The target is an S1 motif domain-containing protein from an Acidobacteriota bacterium. Its binding site lies mainly on a group of β-strands and their connecting loops, where exposed hydrophobic side chains are bordered by charged ones.

Target sequence: MEWKKVKFMQDRVGEDFDGLIVSVTKFGLFVELTDLFVEGLVPLGTLTDDRYTYHENTRQIIGQRSRKTYSLGQRVRVIVDRIDPVEKKIQFALLEEEERSTLRAKKKK

The starting design is a minibinder of 80 residues: SDEEEREREFLRMLERFNARFNDELEEAFAEEMARTSGSGDDDDDEFFSIEILWRLFDEFFDQVRELKREFEERLERERQ

Structure prediction before any mutation:
Amino acid sequence: MEWKKVKFMQDRVGEDFDGLIVSVTKFGLFVELTDLFVEGLVPLGTLTDDRYTYHENTRQIIGQRSRKTYSLGQRVRVIVDRIDPVEKKIQFALLEEEERSTLRAKKKK
Amino acid sequence: SDEEEREREFLRMLERFNARFNDELEEAFAEEMARTSGSGDDDDDEFFSIEILWRLFDEFFDQVRELKREFEERLERERQ
């Protein structure tokens, strides 16, 4: 399965997906894609839209300028940035929210 | 809904696990710095920090997978 997930993602570098933050650390975020269950890392240095710092008491990464906050269990949009198929390591980058054009349509009842 | 409640319960388990993982991460970082005798270069500290995350990547997600399995087993026992 994992080999097939890595192979699938190799054709999709640069595409965006929904992910869940499963760990917040002072060095970066571990993220799992919700639909594909593909695992990856977002290094802190890839968050270039602000200066992000790790806040130990709340275990959050917070942007100094924007006050954007990334927390465990938060849903995020990520782009597949780099893939190492030998080591089966996938690096994600967070998608900038400013370019999102639409609110998701709510289910009709 | 029941799915939303189960997600919140799983997130509480993840929160406890994440706290322990951060402690392990700090220990791994401290061991690496002691082993290298501290080169004293700030750029080396950043390089070591991301390398440690990559080194722990498989171990972390193996533990997340086990946590999911334990959570599902607990739910099945409670249903019976």

Two binder helices meet the site. Helix 1 follows the target strand from Ser23 to Thr25 and also reaches Leu72. Helix 2 covers the target's Phe27, Phe30, Leu41 and Val22, extending to Glu32. All structures here are computed, and each change in binding expresses how a structure prediction model rates that variant's interface, with nothing measured. Each mutant is made from the best design so far, the incumbent, and compared with it.

The first mutant combines L11Y, E26Y and S49A and is predicted to be strongly deleterious. On helix 1, Tyr11 gains packing against the target's Leu20, but Tyr26 gives up the salt bridge that glutamate makes with the target's Lys26. Position 49, on helix 2, stays against target Phe27. The broken ion pair may matter, although the mutations are not separated here.

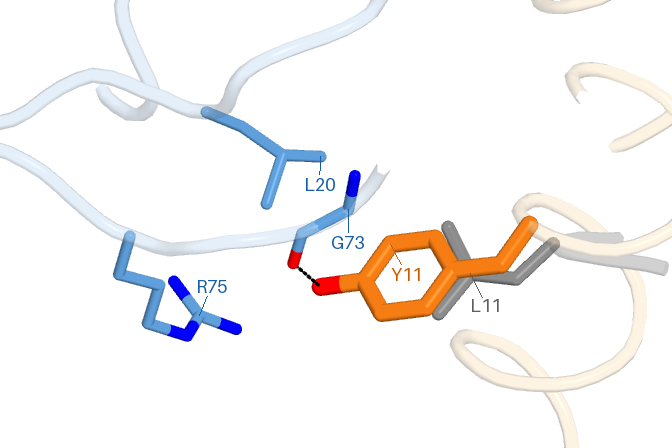
L11Y with target Leu20, Gly73 and Arg75, showing the old side chain in gray, the new one in orange and target residues in blue. Each close-up shows one of several predicted models, with close polar atoms joined by dashes; the text counts only contacts that most of the models share.

S49A alone brings a predicted gain and becomes the incumbent. Serine and alanine both rest against the target's Phe27, but a methyl group plausibly suits the aromatic ring better than a hydroxyl, and alanine also favors a helix. The preceding loss therefore points to one or both tyrosines.

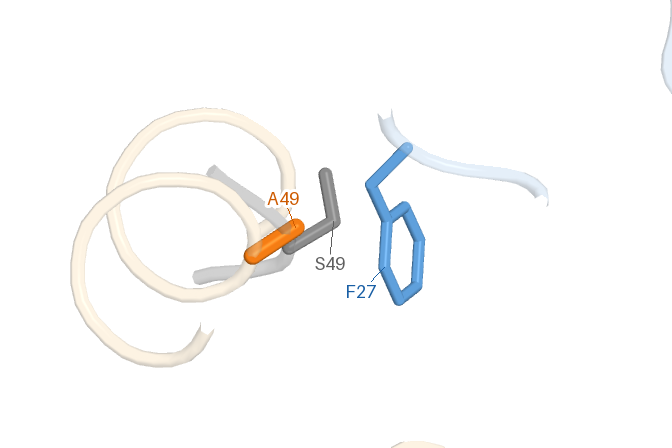
S49A beside the target's Phe27.

With N22D, A49R and F57L, the modelled interaction gets much weaker. In the incumbent, Asn22 hydrogen-bonds to the backbone of target Val24, Ala49 meets target Phe27, and Phe57 lies over target Phe30, Glu39 and Gly40. The mutant cannot be placed reliably on the target, so there are no new contacts from which to apportion the loss.

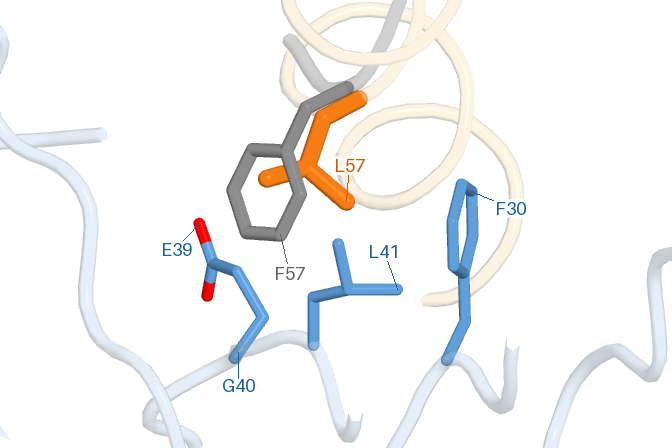
F57L with the target's Phe30, Glu39, Gly40 and Leu41.

The pair A19D and A49G is predicted to be beneficial, and both are carried forward. Asp19, on helix 1, forms a salt bridge with the target's Arg59, which alanine only grazes. Gly49 largely withdraws from target Phe27, while the binder's nearby Leu53 gains contact with target Gly28. The benefit could come from charge pairing, from a closer fit against the loop, or from both.

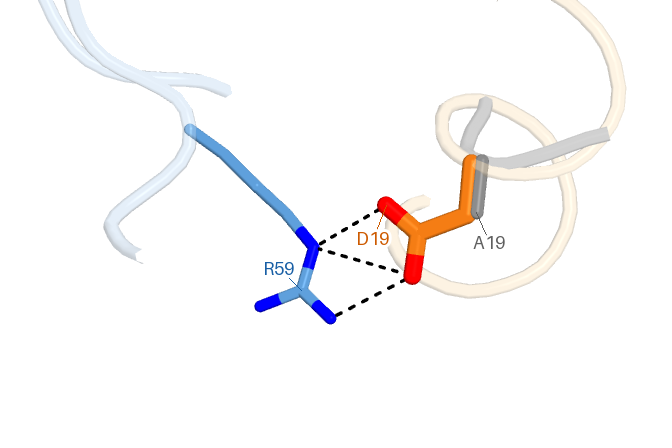
A19D beside the target's Arg59.

E46F is predicted to be neutral and is not kept. Near the start of helix 2, phenylalanine packs against the target's Phe27, which glutamate hardly reaches. Elsewhere, binder Glu7 loses its salt bridge to target Arg75. The added aromatic contact yields no net advantage.

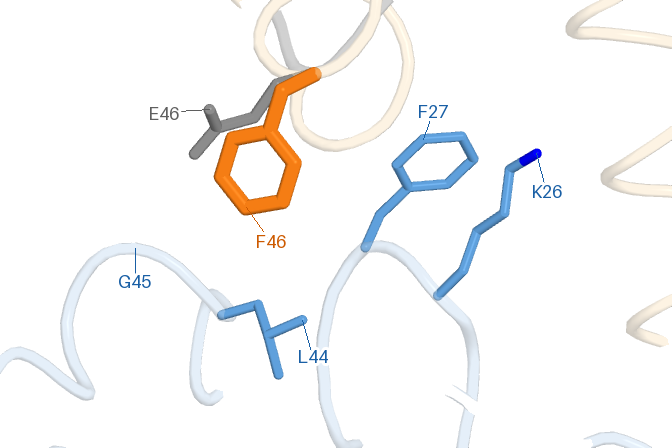
E46F with the target's Lys26, Phe27, Leu44 and Gly45.

D58N leaves the modelled interaction about as strong as before, and the incumbent stands. Asp58 of helix 2 pairs with the target's Lys89, whereas asparagine only skims that residue and its neighbors. The bridge appears dispensable, perhaps because water competes well for charges at the edge of an interface.

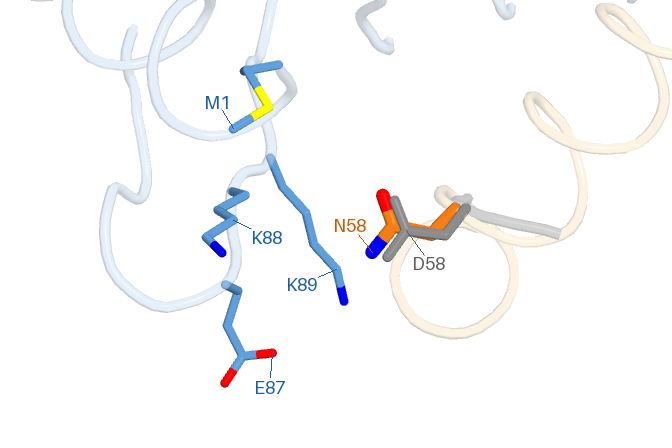
D58N with the target's Met1, Glu87, Lys88 and Lys89.

Together, F21L and N22E on helix 1 produce a large predicted loss. Phe21 spans the target's Thr25 and Phe30, but the smaller leucine retains only Phe30. Glu22 abandons the hydrogen bond to the target's Val24 backbone and pairs with target Arg59, at the price of approaching the like charge of target Glu56. Either change could be costly.

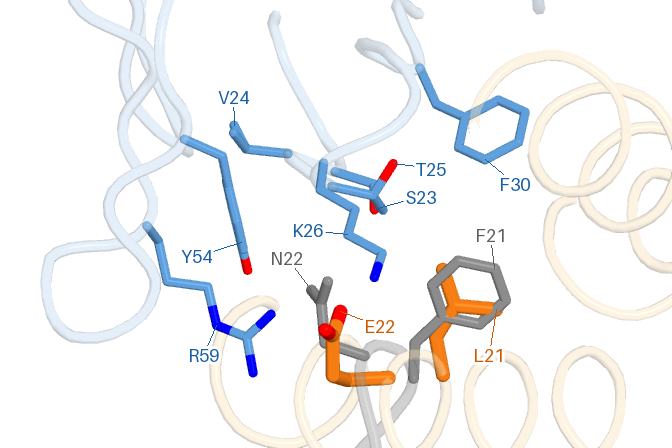
F21L and N22E with target residues including Val24, Thr25, Phe30 and Arg59.

When N22E is combined with E46Q, the prediction is neutral and the incumbent is retained. Glu22 again sits by the target's Arg59 and Glu56, now also hydrogen-bonding to its Tyr54, while Gln46 bonds to the backbone of target Lys26. Since glutamate is tolerated here, F21L becomes the likelier cause of the previous loss, although Gln46 could be masking a penalty.

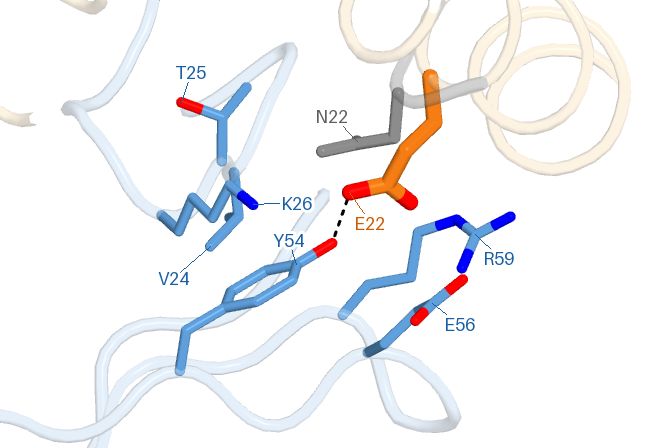
N22E with target residues including Val24, Tyr54, Glu56 and Arg59.

N22Q makes no appreciable difference to predicted binding, so Asn22 stays. The longer amide preserves the hydrogen bond to the target's Val24 backbone but no longer packs against its Thr25. Binder Asn18 shifts its backbone partner from target Val24 to Val22, suggesting that this strand accepts more than one arrangement of polar groups.

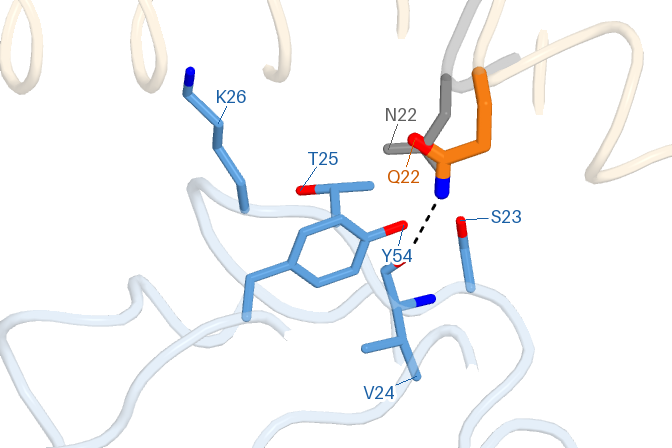
N22Q with the target's Ser23, Val24, Thr25, Lys26 and Tyr54.

The mutant bearing L14M and F61Q is predicted to bind far more weakly. Met14, on helix 1, keeps leucine's contacts with the target's Val22 and Leu72. On helix 2, however, Phe61 covers target Val22, Phe30, Val31 and Glu39, and glutamine holds only Glu39. Uncovering this largely hydrophobic patch is the more probable cause, though neither mutation is tested alone.

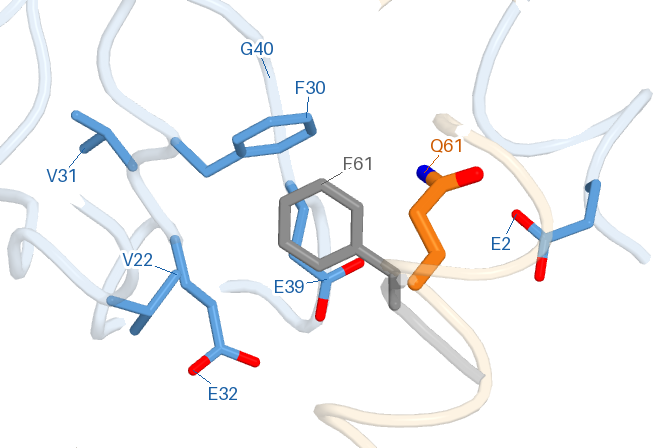
F61Q with target residues including Val22, Phe30, Val31 and Glu39.

With E46Q, I50V and V64Y, all on helix 2, the modelled interaction gets stronger, and this mutant becomes the incumbent. Gln46 lies against the target's Phe27 and hydrogen-bonds to its backbone. Val50 keeps isoleucine's contact with target Pro43 and adds Phe27. Where Val64 has no consistent partner, tyrosine reaches target Val22 and Glu32 and hydrogen-bonds to the latter. Both ends of the site gain contacts, and no single mutation can take the credit.

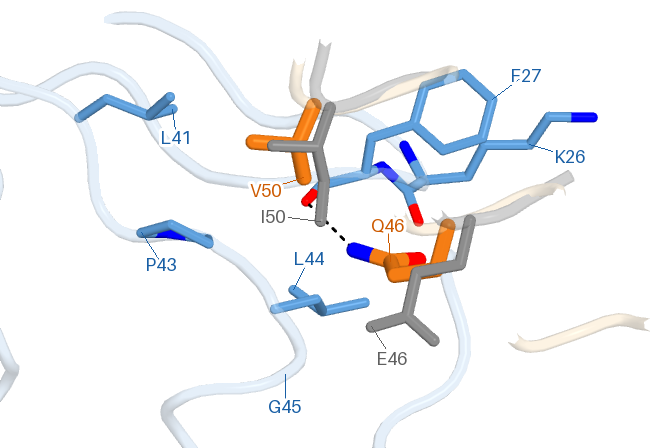
E46Q and I50V with target residues including Lys26, Phe27 and Pro43.

F57Q is neutral in the prediction and is not adopted. Phe57, midway along helix 2, touches the target's Met1, Phe30, Glu39, Gly40 and Leu41, whereas glutamine retains only Phe30. A new backbone hydrogen bond between binder Trp54 and target Lys89 may compensate. A residue with many neighbors is not necessarily indispensable.

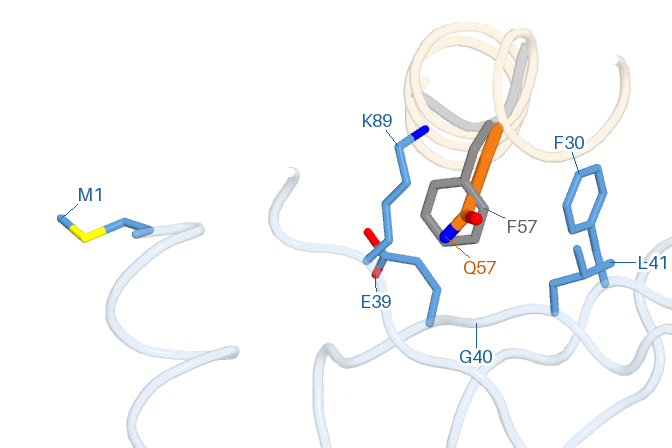
F57Q with target residues including Met1, Phe30, Glu39 and Leu41.

Introducing F10H and N18T into helix 1 is predicted to be deleterious. Position 10 remains at the fringe of the target's Leu20, and Thr18 preserves asparagine's hydrogen bonds to target Ser23 and the Val24 backbone. The binder's Phe57 and Phe61 lose some packing, so β-branched threonine may alter how the helices sit, but the contacts at the mutated positions do not explain the result.

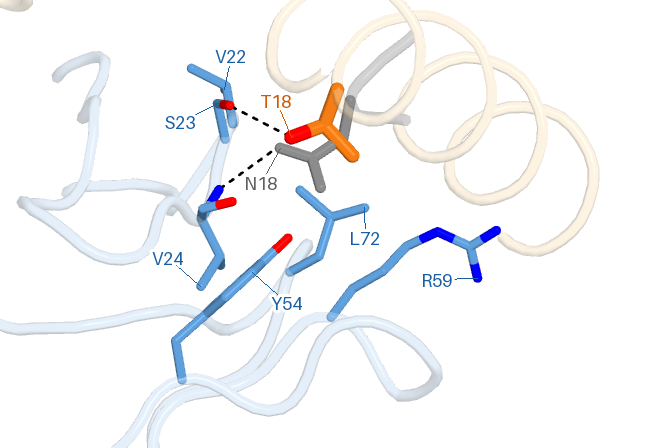
N18T with target residues including Ser23, Val24 and Leu72.

D45E has essentially no predicted effect, leaving the incumbent in place. At the beginning of helix 2, either acid makes only glancing contact with the target's Phe27, and the extra methylene finds no new partner.

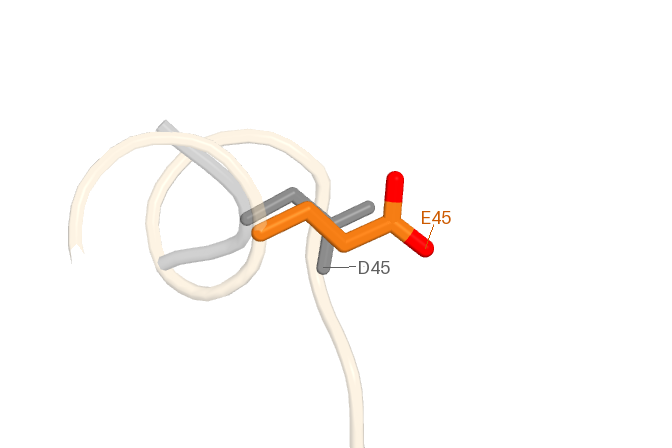
D45E, with no target residue near enough to be drawn.

G49V gives a predicted loss. Valine packs against the target's Phe27 as glycine cannot, but the binder's Gln46 and Val50 both lose their hold on that residue, including the hydrogen bond from Gln46. The branched side chain seems to act as a wedge. Together with the earlier preference for alanine over serine, this suggests a position suited to a very small residue without a polar side chain.

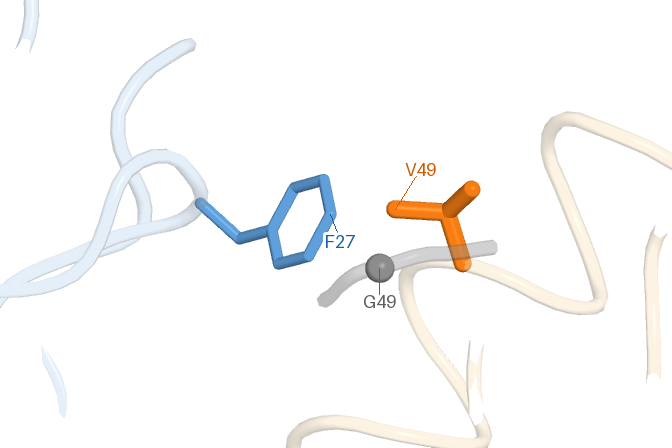
G49V beside the target's Phe27.

For A30N, computed binding is about the same, and the mutation is set aside. Neither alanine nor asparagine at this helix 1 position makes a lasting contact with the target, consistent with a location outside the interface.

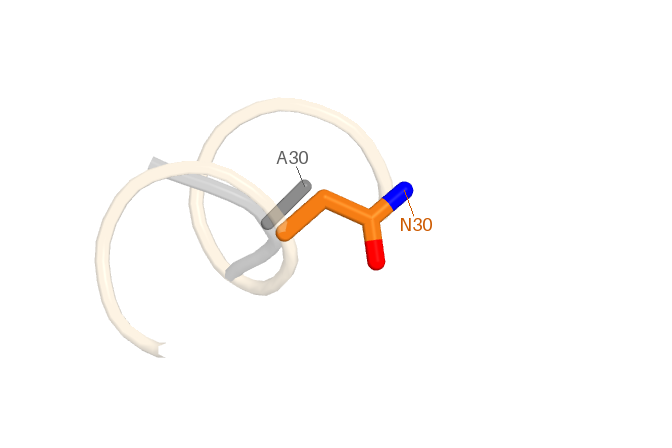
A30N, with no target residue within drawing range.

The combination of D19A and K68R is predicted to be neutral, so the incumbent remains. Ala19 forfeits the salt bridge to the target's Arg59. Arg68, on helix 2, maintains lysine's bridge to target Glu32 and adds packing against target Phe37. Either the effects cancel or both are small, in which case the earlier gain from A19D and A49G may owe more to glycine.

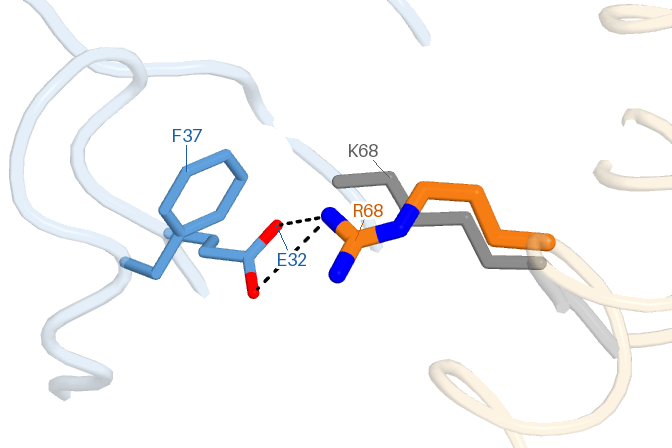
K68R with the target's Glu32 and Phe37.

F57Y, F60L and Y64F together weaken the modelled interaction. Tyr57 adds hydrogen bonds to the backbone of the target's Glu39 and Ile90. Leu60, however, keeps only target Phe30, losing the Val22 and Ser23 contacts of the larger ring, and Phe64 lacks the hydroxyl that bonds to target Glu32. Binder Phe61 also leaves target Val22. Thinner coverage there may outweigh the new bonds, though the individual effects are unresolved.

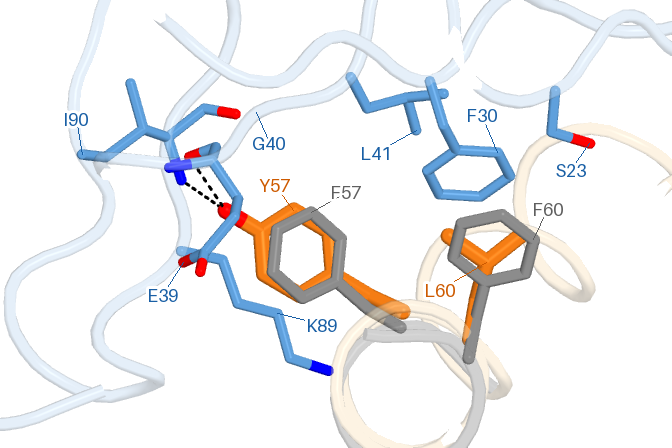
F57Y and F60L with target residues including Ser23, Phe30, Glu39 and Ile90.

The best design overall carries A19D, E46Q, S49G, I50V and V64Y relative to the start. Its interface is modelled with confidence, and its predicted gain over the starting design is large.

Final sequence: SDEEEREREFLRMLERFNDRFNDELEEAFAEEMARTSGSGDDDDDQFFGVEILWRLFDEFFDQYRELKREFEERLERERQ

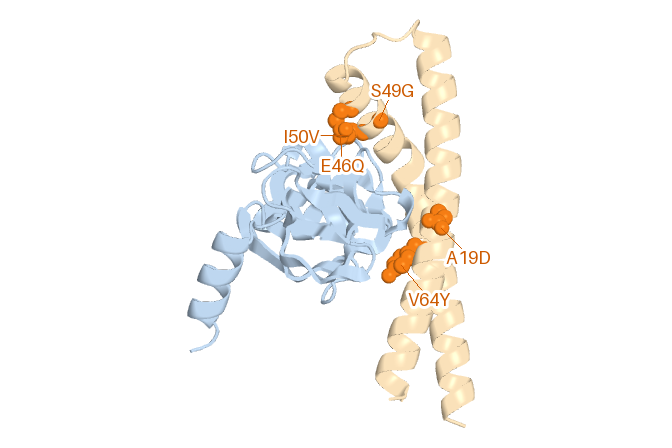
The final complex, with the target in pale blue, the binder in pale orange and side chains that differ from the start as orange spheres.

The predictions favor a binder that lays a continuous hydrophobic face over the target's Val22, Phe27, Phe30 and Leu41. Aromatic rings at binder positions 21, 60 and 61 appear especially valuable, since mutants that replace them with leucine or glutamine fare worse, though always alongside other mutations. Binder Leu25, Phe29, Leu53 and Trp54 complete this face but are never varied, while position 57 tolerates glutamine. Around the target's Phe27, the favored arrangement is glycine at binder position 49, flanked by Gln46 and Val50. At the other end, it is Tyr64 and a basic residue at 68, both facing the target's Glu32.

Along the target strand bearing Ser23 and Val24, the predictions favor keeping binder Asn18 and accept either asparagine or glutamine at 22. Salt bridges from binder positions 19 and 58 appear less critical, whereas Glu26 may be worth preserving opposite the target's Lys26. The changes they discourage are added bulk at binder position 49 and smaller or polar replacements for the rings at 21, 60 and 61.